Reshaping an antibody interface against a bacterial response regulator

The target was a response regulator from a Bacteroidota bacterium, possibly a single domain of it: MKIMIVDDNAGMREMIRDIACRTSDEVVECSDGGTAVTEFGRFRPDTVLMDIEMKGMDGFTAAGHITNIDPAARIIFVTSHNTSAFRTKAKLLHVTGFVCKDRLSDLLTLLERTPSSTPSSEEERS

The starting design was an antibody Fv with these heavy-chain and light-chain sequences: VH: QVQLQESGPGLVEPSGTLSLTCAVSGGSMSLIFAWTWVRQTPGTGLEWIGEITLSGKPNYNPSLKSRVTISVDKSKNQFSLKLSSVIAADTAAYYCARGYLRSRRIKYWGQGTLVTVSS VL: DIQMTQSPSSLSASVGDRVSITCRASQNIKNDLNWYQQKPGKAPKLLINAAKRLQSGVPSRVSGSGSGTDFTLTISSLQSEDFATYYCQQIYSNPYTFGQGTKVEIK

Computed backbone of the complex, before any changes:
Amino acid sequence: MKIMIVDDNAGMREMIRDIACRTSDEVVECSDGGTAVTEFGRFRPDTVLMDIEMKGMDGFTAAGHITNIDPAARIIFVTSHNTSAFRTKAKLLHVTGFVCKDRLSDLLTLLERTPSSTPSSEEERS
Amino acid sequence: QVQLQESGPGLVEPSGTLSLTCAVSGGSMSLIFAWTWVRQTPGTGLEWIGEITLSGKPNYNPSLKSRVTISVDKSKNQFSLKLSSVIAADTAAYYCARGYLRSRRIKYWGQGTLVTVSS
Amino acid sequence: DIQMTQSPSSLSASVGDRVSITCRASQNIKNDLNWYQQKPGKAPKLLINAAKRLQSGVPSRVSGSGSGTDFTLTISSLQSEDFATYYCQQIYSNPYTFGQGTKVEIK
Repeated sequence: MKIMIVDDNAGMREMIRDIACRTSDEVVECSDGGTAVTEFGRFRPDTVLMDIEMKGMDGFTAAGHITNIDPAARIIFVTSHNTSAFRTKAKLLHVTGFVCKDRLSDLLTLLERTPSSTPSSEEERS
Repeated sequence: QVQLQESGPGLVEPSGTLSLTCAVSGGSMSLIFAWTWVRQTPGTGLEWIGEITLSGKPNYNPSLKSRVTISVDKSKNQFSLKLSSVIAADTAAYYCARGYLRSRRIKYWGQGTLVTVSS
Repeated sequence: DIQMTQSPSSLSASVGDRVSITCRASQNIKNDLNWYQQKPGKAPKLLINAAKRLQSGVPSRVSGSGSGTDFTLTISSLQSEDFATYYCQQIYSNPYTFGQGTKVEIK
């Protein structure tokens, strides 16, 4: 699976990578929304894990640009602030999911899908 | 910070059962982790014994699978190792550890406890 | 089981030396390799995850390279705290086997 992680905090990107990404996944990390928009077209991720509150371009704006590039893009917001305002904006953007940083284990469920080309079984790798 | 501490008898009779508990403090158990046992001898080096997730599904080293049981007790914030039918070769330092299930990054280890199989 | 063979088994070096330790897997394991440092009486300390991912708090003189079957841990300028035993571990498939270790000693 190809995964893009967008968060301006390096420690948080490391934690999200440990929780959400297998060693077999291709991972690109971006520290801001503008870079994420640029790298989206080049990397073509299967899923974007997007922080909302970032300096410069925020996650809602970046998600809007990415959706304009690819309306089928899978975007999961990963944020510290679980407000009704943020959830309402996420619904309007029709993103794939919304995860709070105090419950990052929720990423396991949202990212779980049967890979069509995965060479190894769960028993062999785990 | 998360801390892991092994406990259990340091001496086990041949053909008996080695039984260890790892107490986890400074953090709760979560589905994202693999709760791991590793042992070490001067002769055989480091050996991965097995792991368990909070879902209760264990993965065991095939060489030990017939004798090993790893369990988790979420209510006590603990996980355990049982190794049955022990022999002298099972004399080792036993470590518990916490790894990330997906990235396989294992940063937090117990201090280790020596278990001796008496002759 | 995937066998992990480290080279050399031991080496003697001085502070300031560049040292390299190799680890060879018996089959392709992609980038699925951890490196550990261990000092006497202590648990292993993770240095590198997934061949090249340096852990926080590990000095930049330590690096990992390689993929597939051949992996290298390099310490570019050895310091007194680097005298220890080093282990590789494949994390590709069960059982997650370790190399036999490389002891780095003071010359």

Binding was never measured, so every structure and outcome here is a computed prediction. Residues are numbered sequentially along each chain, without an antibody numbering scheme.

The starting design sat across the target helix carrying E14, D18 and I19 and the loop that follows it. In CDR-H3, heavy-chain Y100, S103 and R105 gathered around target D18, while heavy-chain R102 lay along target A20, C21 and R22. Heavy-chain I32 rested against target I19 and S105. Light-chain R53 formed salt bridges with target E14 and D18, and other light-chain residues reached target T23, R125 and S126. This design was the current lead as the steps began.

1. Heavy-chain L31F and S103M with light-chain Y92E were predicted to be harmful. The methionine spread over target D18, C21, R22 and T23 but gave up serine's hydrogen bond to D18. In CDR-L3, glutamate lost tyrosine's packing against target R125, while the new CDR-H1 phenylalanine only grazed the target. Either loss may have outweighed the added contact.

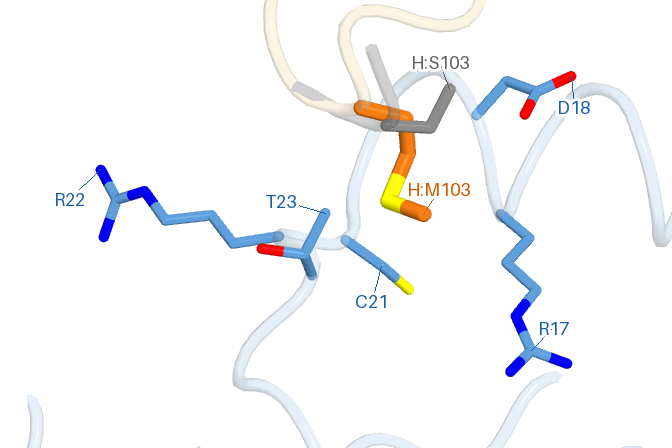
Heavy-chain S103M near target D18, C21, R22 and T23, with the old side chain gray, the new one orange and target residues blue. Each close-up shows one of several predicted models, with close polar atoms joined by dashes; only those that persist from model to model count as bonds in the text.

2. Heavy-chain E51L and S103W with light-chain I91W and Y92D were computed to be strongly unfavorable. The variant could not be placed reliably, so its contacts were unknown. Tryptophans may have crowded the space where heavy-chain S103 had bonded to target D18 and light-chain I91 had touched target T23.

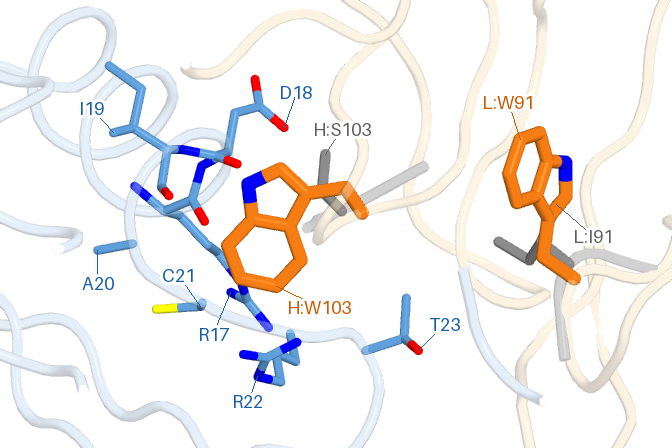
Heavy-chain S103W and light-chain I91W, laid onto the earlier pose near target D18 and T23.

3. With heavy-chain Y100R and S103Y and light-chain Y92S, the modelled interface deteriorated sharply. No dependable arrangement emerged. The replacements removed aromatic rings that had covered target D18, I19 and R125, and put a bulky ring where serine had bonded to D18. Their separate effects could not be untangled.

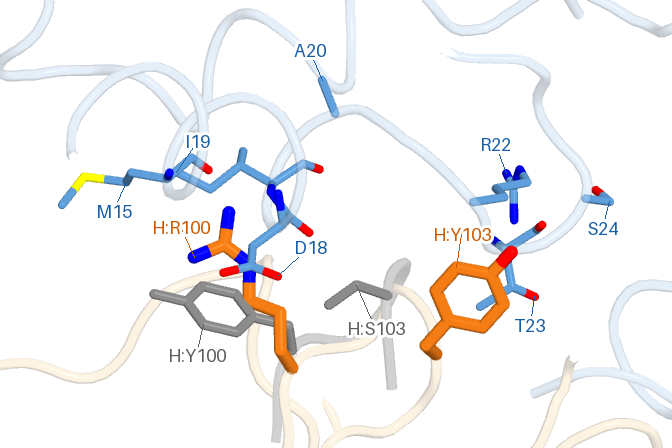
Heavy-chain S103Y and Y100R, laid onto the earlier pose near target M15, D18 and I19.

4. Predicted affinity was much lower after heavy-chain R102M and S103D with light-chain I91A and S93L. The binding geometry was uncertain. Chemically, methionine could not reproduce an arginine side chain's hydrogen bonding near the backbone of target A20, and aspartate would have brought a negative charge beside target D18, a plausible source of repulsion.

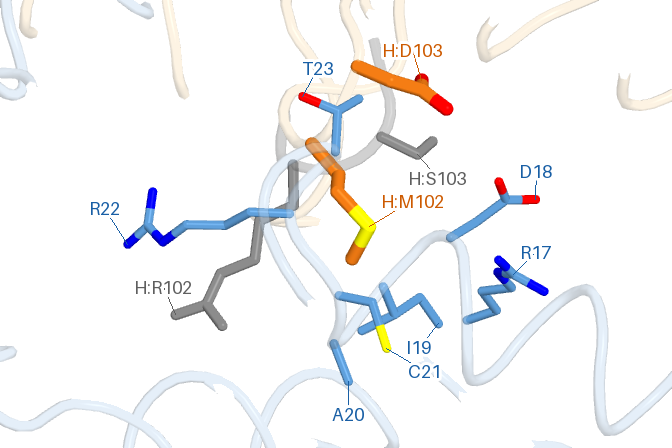
Heavy-chain R102M and S103D, laid onto the earlier pose near target D18, A20 and R22.

5. Light-chain R53Y alone was predicted to be very harmful. This CDR-L2 arginine had paired with target E14 and D18 and hydrogen-bonded to the E14 backbone. With neutral tyrosine there, no convincing complex formed, suggesting that positive charge against this acidic patch helped to position the antibody.

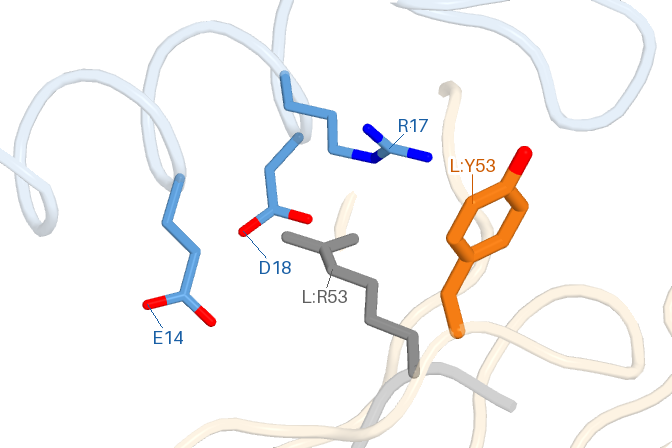
Light-chain R53Y beside target E14, R17 and D18.

6. Heavy-chain I32V was computed to be favorable, and the variant became the current lead. Valine, one carbon smaller, preserved this CDR-H1 position's packing against target I19 and S105 and also met target L108. It may have settled more comfortably on this largely nonpolar surface, though the contacts did not establish the cause.

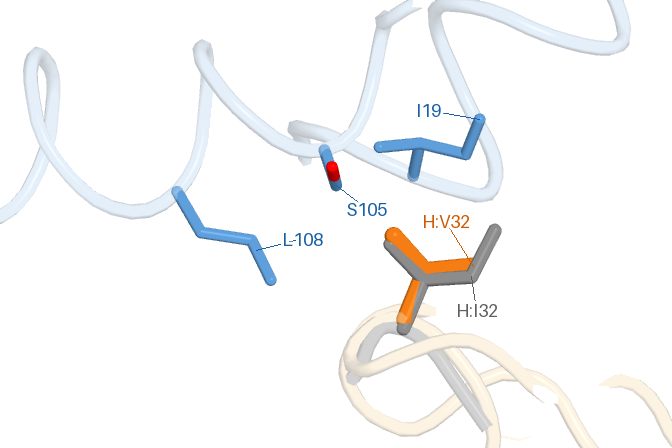
Heavy-chain I32V beside target I19, S105 and L108.

7. Heavy-chain N59S, Y100G and R102D gave far lower predicted affinity. No trustworthy placement was found. The asparagine had made no lasting contact in the current lead, but glycine removed the ring lying on target D18 and I19. Aspartate reversed the charge of an arginine that now paired with target E112. Either CDR-H3 change could have been costly.

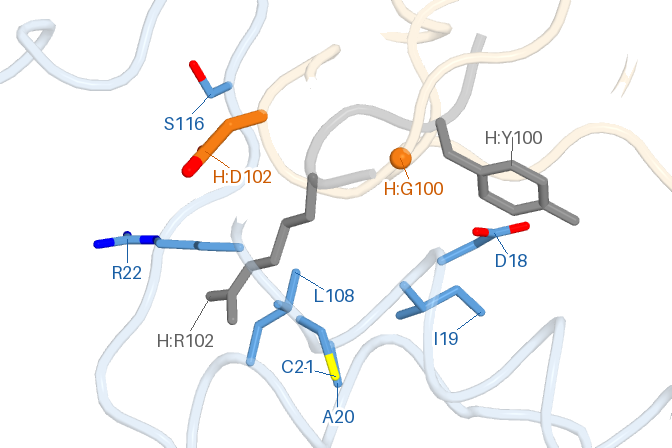
Heavy-chain R102D and Y100G near target D18, I19, R22 and L108.

8. Heavy-chain V32F was predicted to be harmless but brought no gain, so the current lead kept valine. Phenylalanine still lay against target I19 and S105, without the packing on L108. The position evidently had room for a ring, and the L108 contact appeared dispensable.

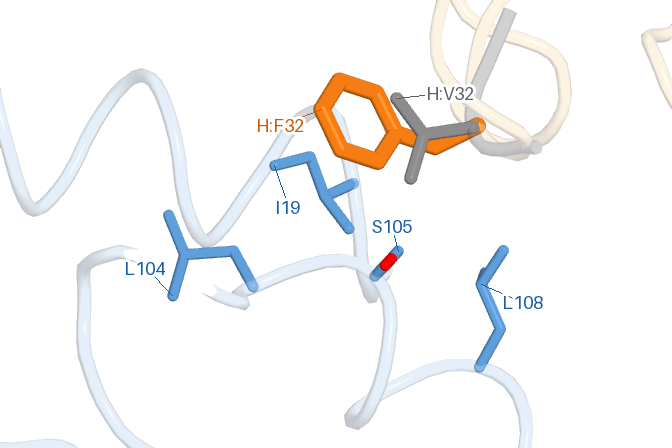
Heavy-chain V32F beside target I19, L104, S105 and L108.

9. The modelled interface deteriorated with heavy-chain V32L, R104K and R105K and light-chain Y96L. Heavy-chain L32 additionally reached target L104, and heavy-chain K105 retained the salt bridge to target D18, while the other replacements lost only glancing contacts. The antibody shifted, however. Heavy-chain S103 bonded to the backbone of D18 instead of its side chain, and light-chain R53 lost its D18 salt bridge. New bridges from heavy-chain K107 to target E14 and D18 apparently did not compensate.

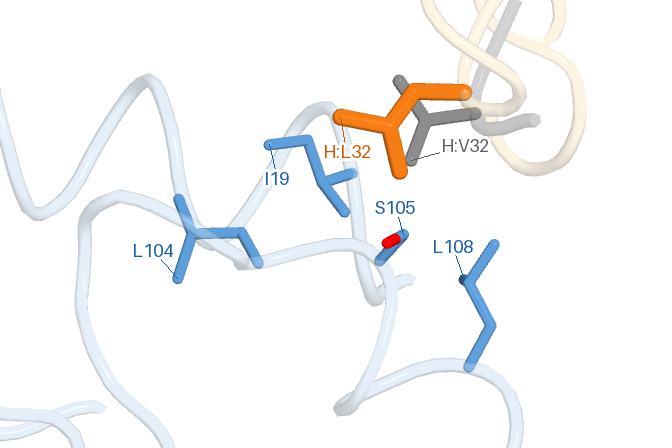
Heavy-chain V32L beside target I19, L104, S105 and L108.

10. Heavy-chain V32A, Y100F and S103D were computed to be highly unfavorable. The complex was too uncertain for its contacts to be read. Alanine offered less surface to target I19, and phenylalanine kept the ring but dropped its hydroxyl. As in step 4, aspartate may have repelled target D18, though it was never tested alone.

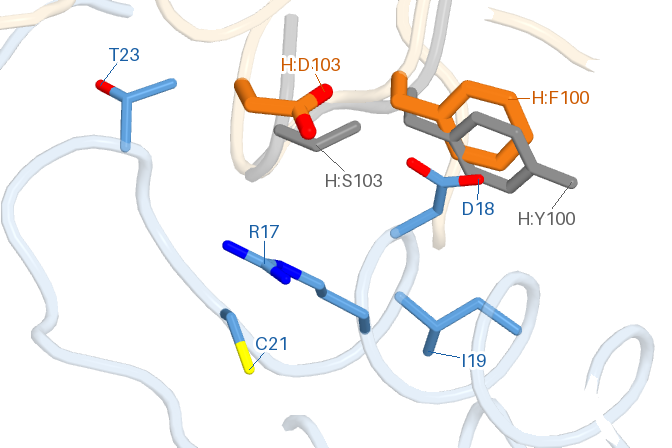
Heavy-chain S103D and Y100F, laid onto the earlier pose near target D18 and I19.

11. Predicted affinity was lower with heavy-chain R102H. Histidine stayed against target R22 but lost arginine's hydrogen bond to the A20 backbone, its salt bridge with E112 and its packing on A20, C21 and L108. The antibody moved, with histidine bonding to the backbone of target R113 and heavy-chain L101 meeting target P115. In this setting, the exchange seemed a poor one.

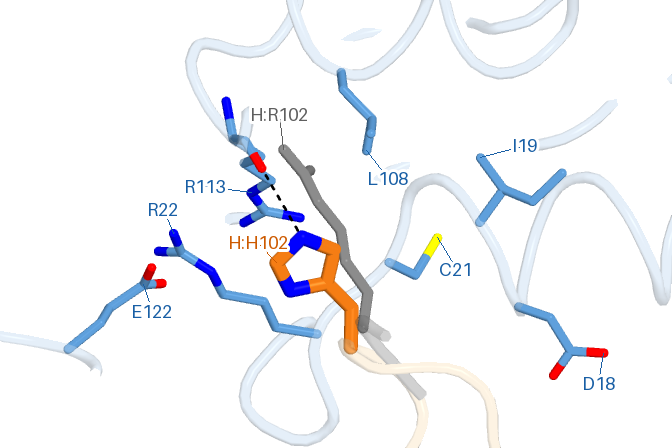
Heavy-chain R102H near target C21, R22, L108 and R113.

12. Heavy-chain V32I, W35Y and P58A with light-chain K30N left predicted affinity about the same, and were not kept. Isoleucine touched target I19 and S105 but no longer L108. The other positions had no persistent target contact before or after. Light-chain D32 gained packing against target T23, but the contacts did not clearly explain why undoing step 6 cost so little.

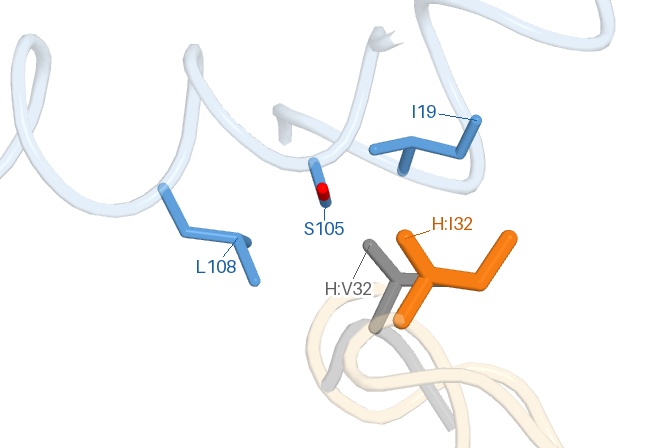
Heavy-chain V32I beside target I19, S105 and L108.

13. With heavy-chain V32F, Y100F and R105K, the modelled interface improved, and all three entered the current lead. Heavy-chain F100 added target M15 to its packing on D18 and I19, consistent with a less polar ring suiting that patch. Heavy-chain K105 bridged target E14 as well as D18, although light-chain R53 lost its D18 bridge. Since V32F alone had been neutral, the gain probably came from the other replacements or from the combination.

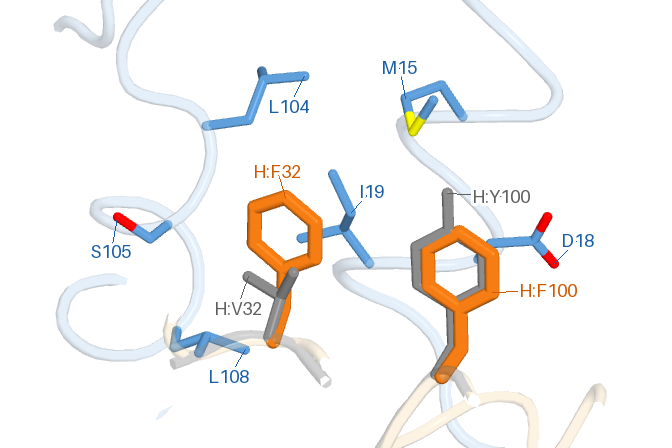
Heavy-chain V32F and Y100F near target M15, D18, I19 and S105.

14. Heavy-chain S55G was computed to be neutral, and the current lead retained serine. Neither residue at this CDR-H2 position engaged the target consistently, which probably explains why removing the side chain mattered little.

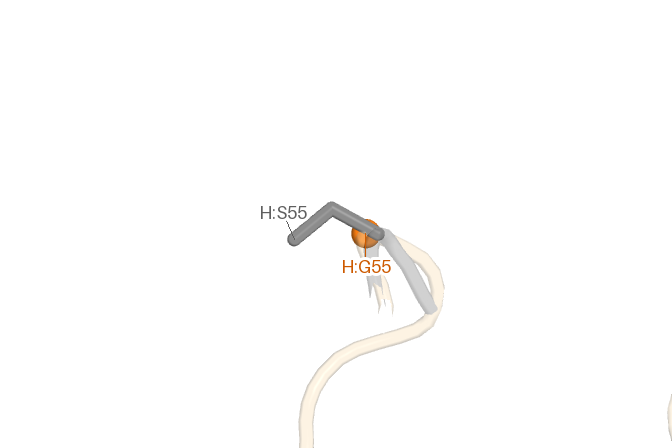
Heavy-chain S55G, with no target residue near enough to be drawn.

15. Heavy-chain L31I, L101W, R102H and S103N were predicted to be helpful and were carried into the current lead. The antibody shifted, and tryptophan lay against target P115, where leucine had made no steady contact. Histidine packed against target R22 and R113 and bonded to the R113 backbone. Asparagine preserved the hydrogen bond to target D18, isoleucine only brushed the surface, and light-chain N31 gained a bond to the backbone of target T23. R102H alone had been unfavorable in step 11, so its new neighbors, perhaps the tryptophan, may have made the shift worthwhile.

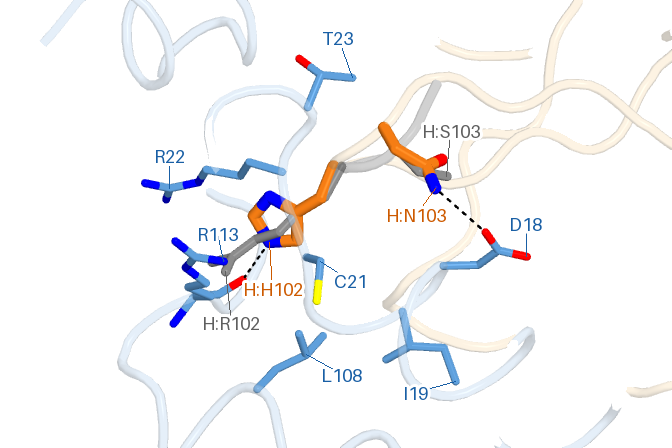
Heavy-chain R102H and S103N near target D18, R22 and R113, with the old binder laid onto the new pose.

16. Heavy-chain F32T with light-chain R53N and S93W made predicted affinity much lower, leaving the current lead unchanged. Threonine touched target I19, S105 and L108, and tryptophan gained packing on target E122 and R125. Asparagine, however, lost the salt bridge that light-chain R53 had regained with target D18, and heavy-chain K105 parted from target E14. Fresh bonds to E14 and E122 did not rescue the design. Together with step 5, this pointed to the missing arginine as a likely cause.

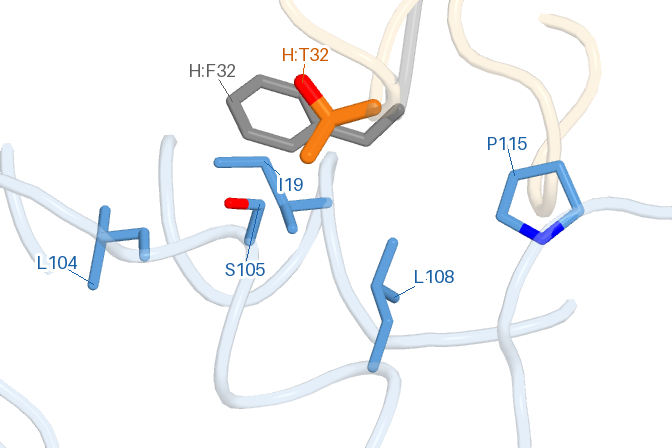
Heavy-chain F32T near target I19, S105 and L108.

The best design came from step 15, with a confidently modelled interface and much higher predicted affinity than the start. It carried heavy-chain L31I, I32F, Y100F, L101W, R102H, S103N and R105K, with the light chain unchanged: VH: QVQLQESGPGLVEPSGTLSLTCAVSGGSMSIFFAWTWVRQTPGTGLEWIGEITLSGKPNYNPSLKSRVTISVDKSKNQFSLKLSSVIAADTAAYYCARGFWHNRKIKYWGQGTLVTVSS VL: DIQMTQSPSSLSASVGDRVSITCRASQNIKNDLNWYQQKPGKAPKLLINAAKRLQSGVPSRVSGSGSGTDFTLTISSLQSEDFATYYCQQIYSNPYTFGQGTKVEIK

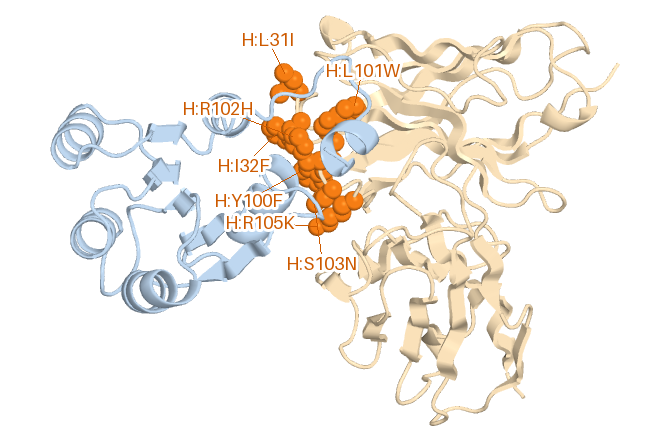
The whole final complex, with the target pale blue, the binder pale orange and side chains that differ from the start as orange spheres.

The predictions favored a binder that met target E14 and D18 with positive charge, supplied by light-chain R53 and heavy-chain K105, and with a compact, neutral hydrogen-bond donor, serine or asparagine, at heavy-chain 103. Over target M15 and I19 they favored an aromatic ring at heavy-chain 100. Beside it, heavy-chain 32 accepted nonpolar side chains from valine to phenylalanine.

Toward target R113 and P115, the predictions favored heavy-chain W101 and H102 as part of a joint change, but not the histidine alone. Light-chain N31, D32 and A50 held target T23, and light-chain Y92 covered target R125.

The clearest thing to avoid was losing light-chain R53. Acidic or bulky residues at heavy-chain 103, and loss of the ring at heavy-chain 100 or light-chain 92, appeared only in unfavorable designs, although always alongside other replacements.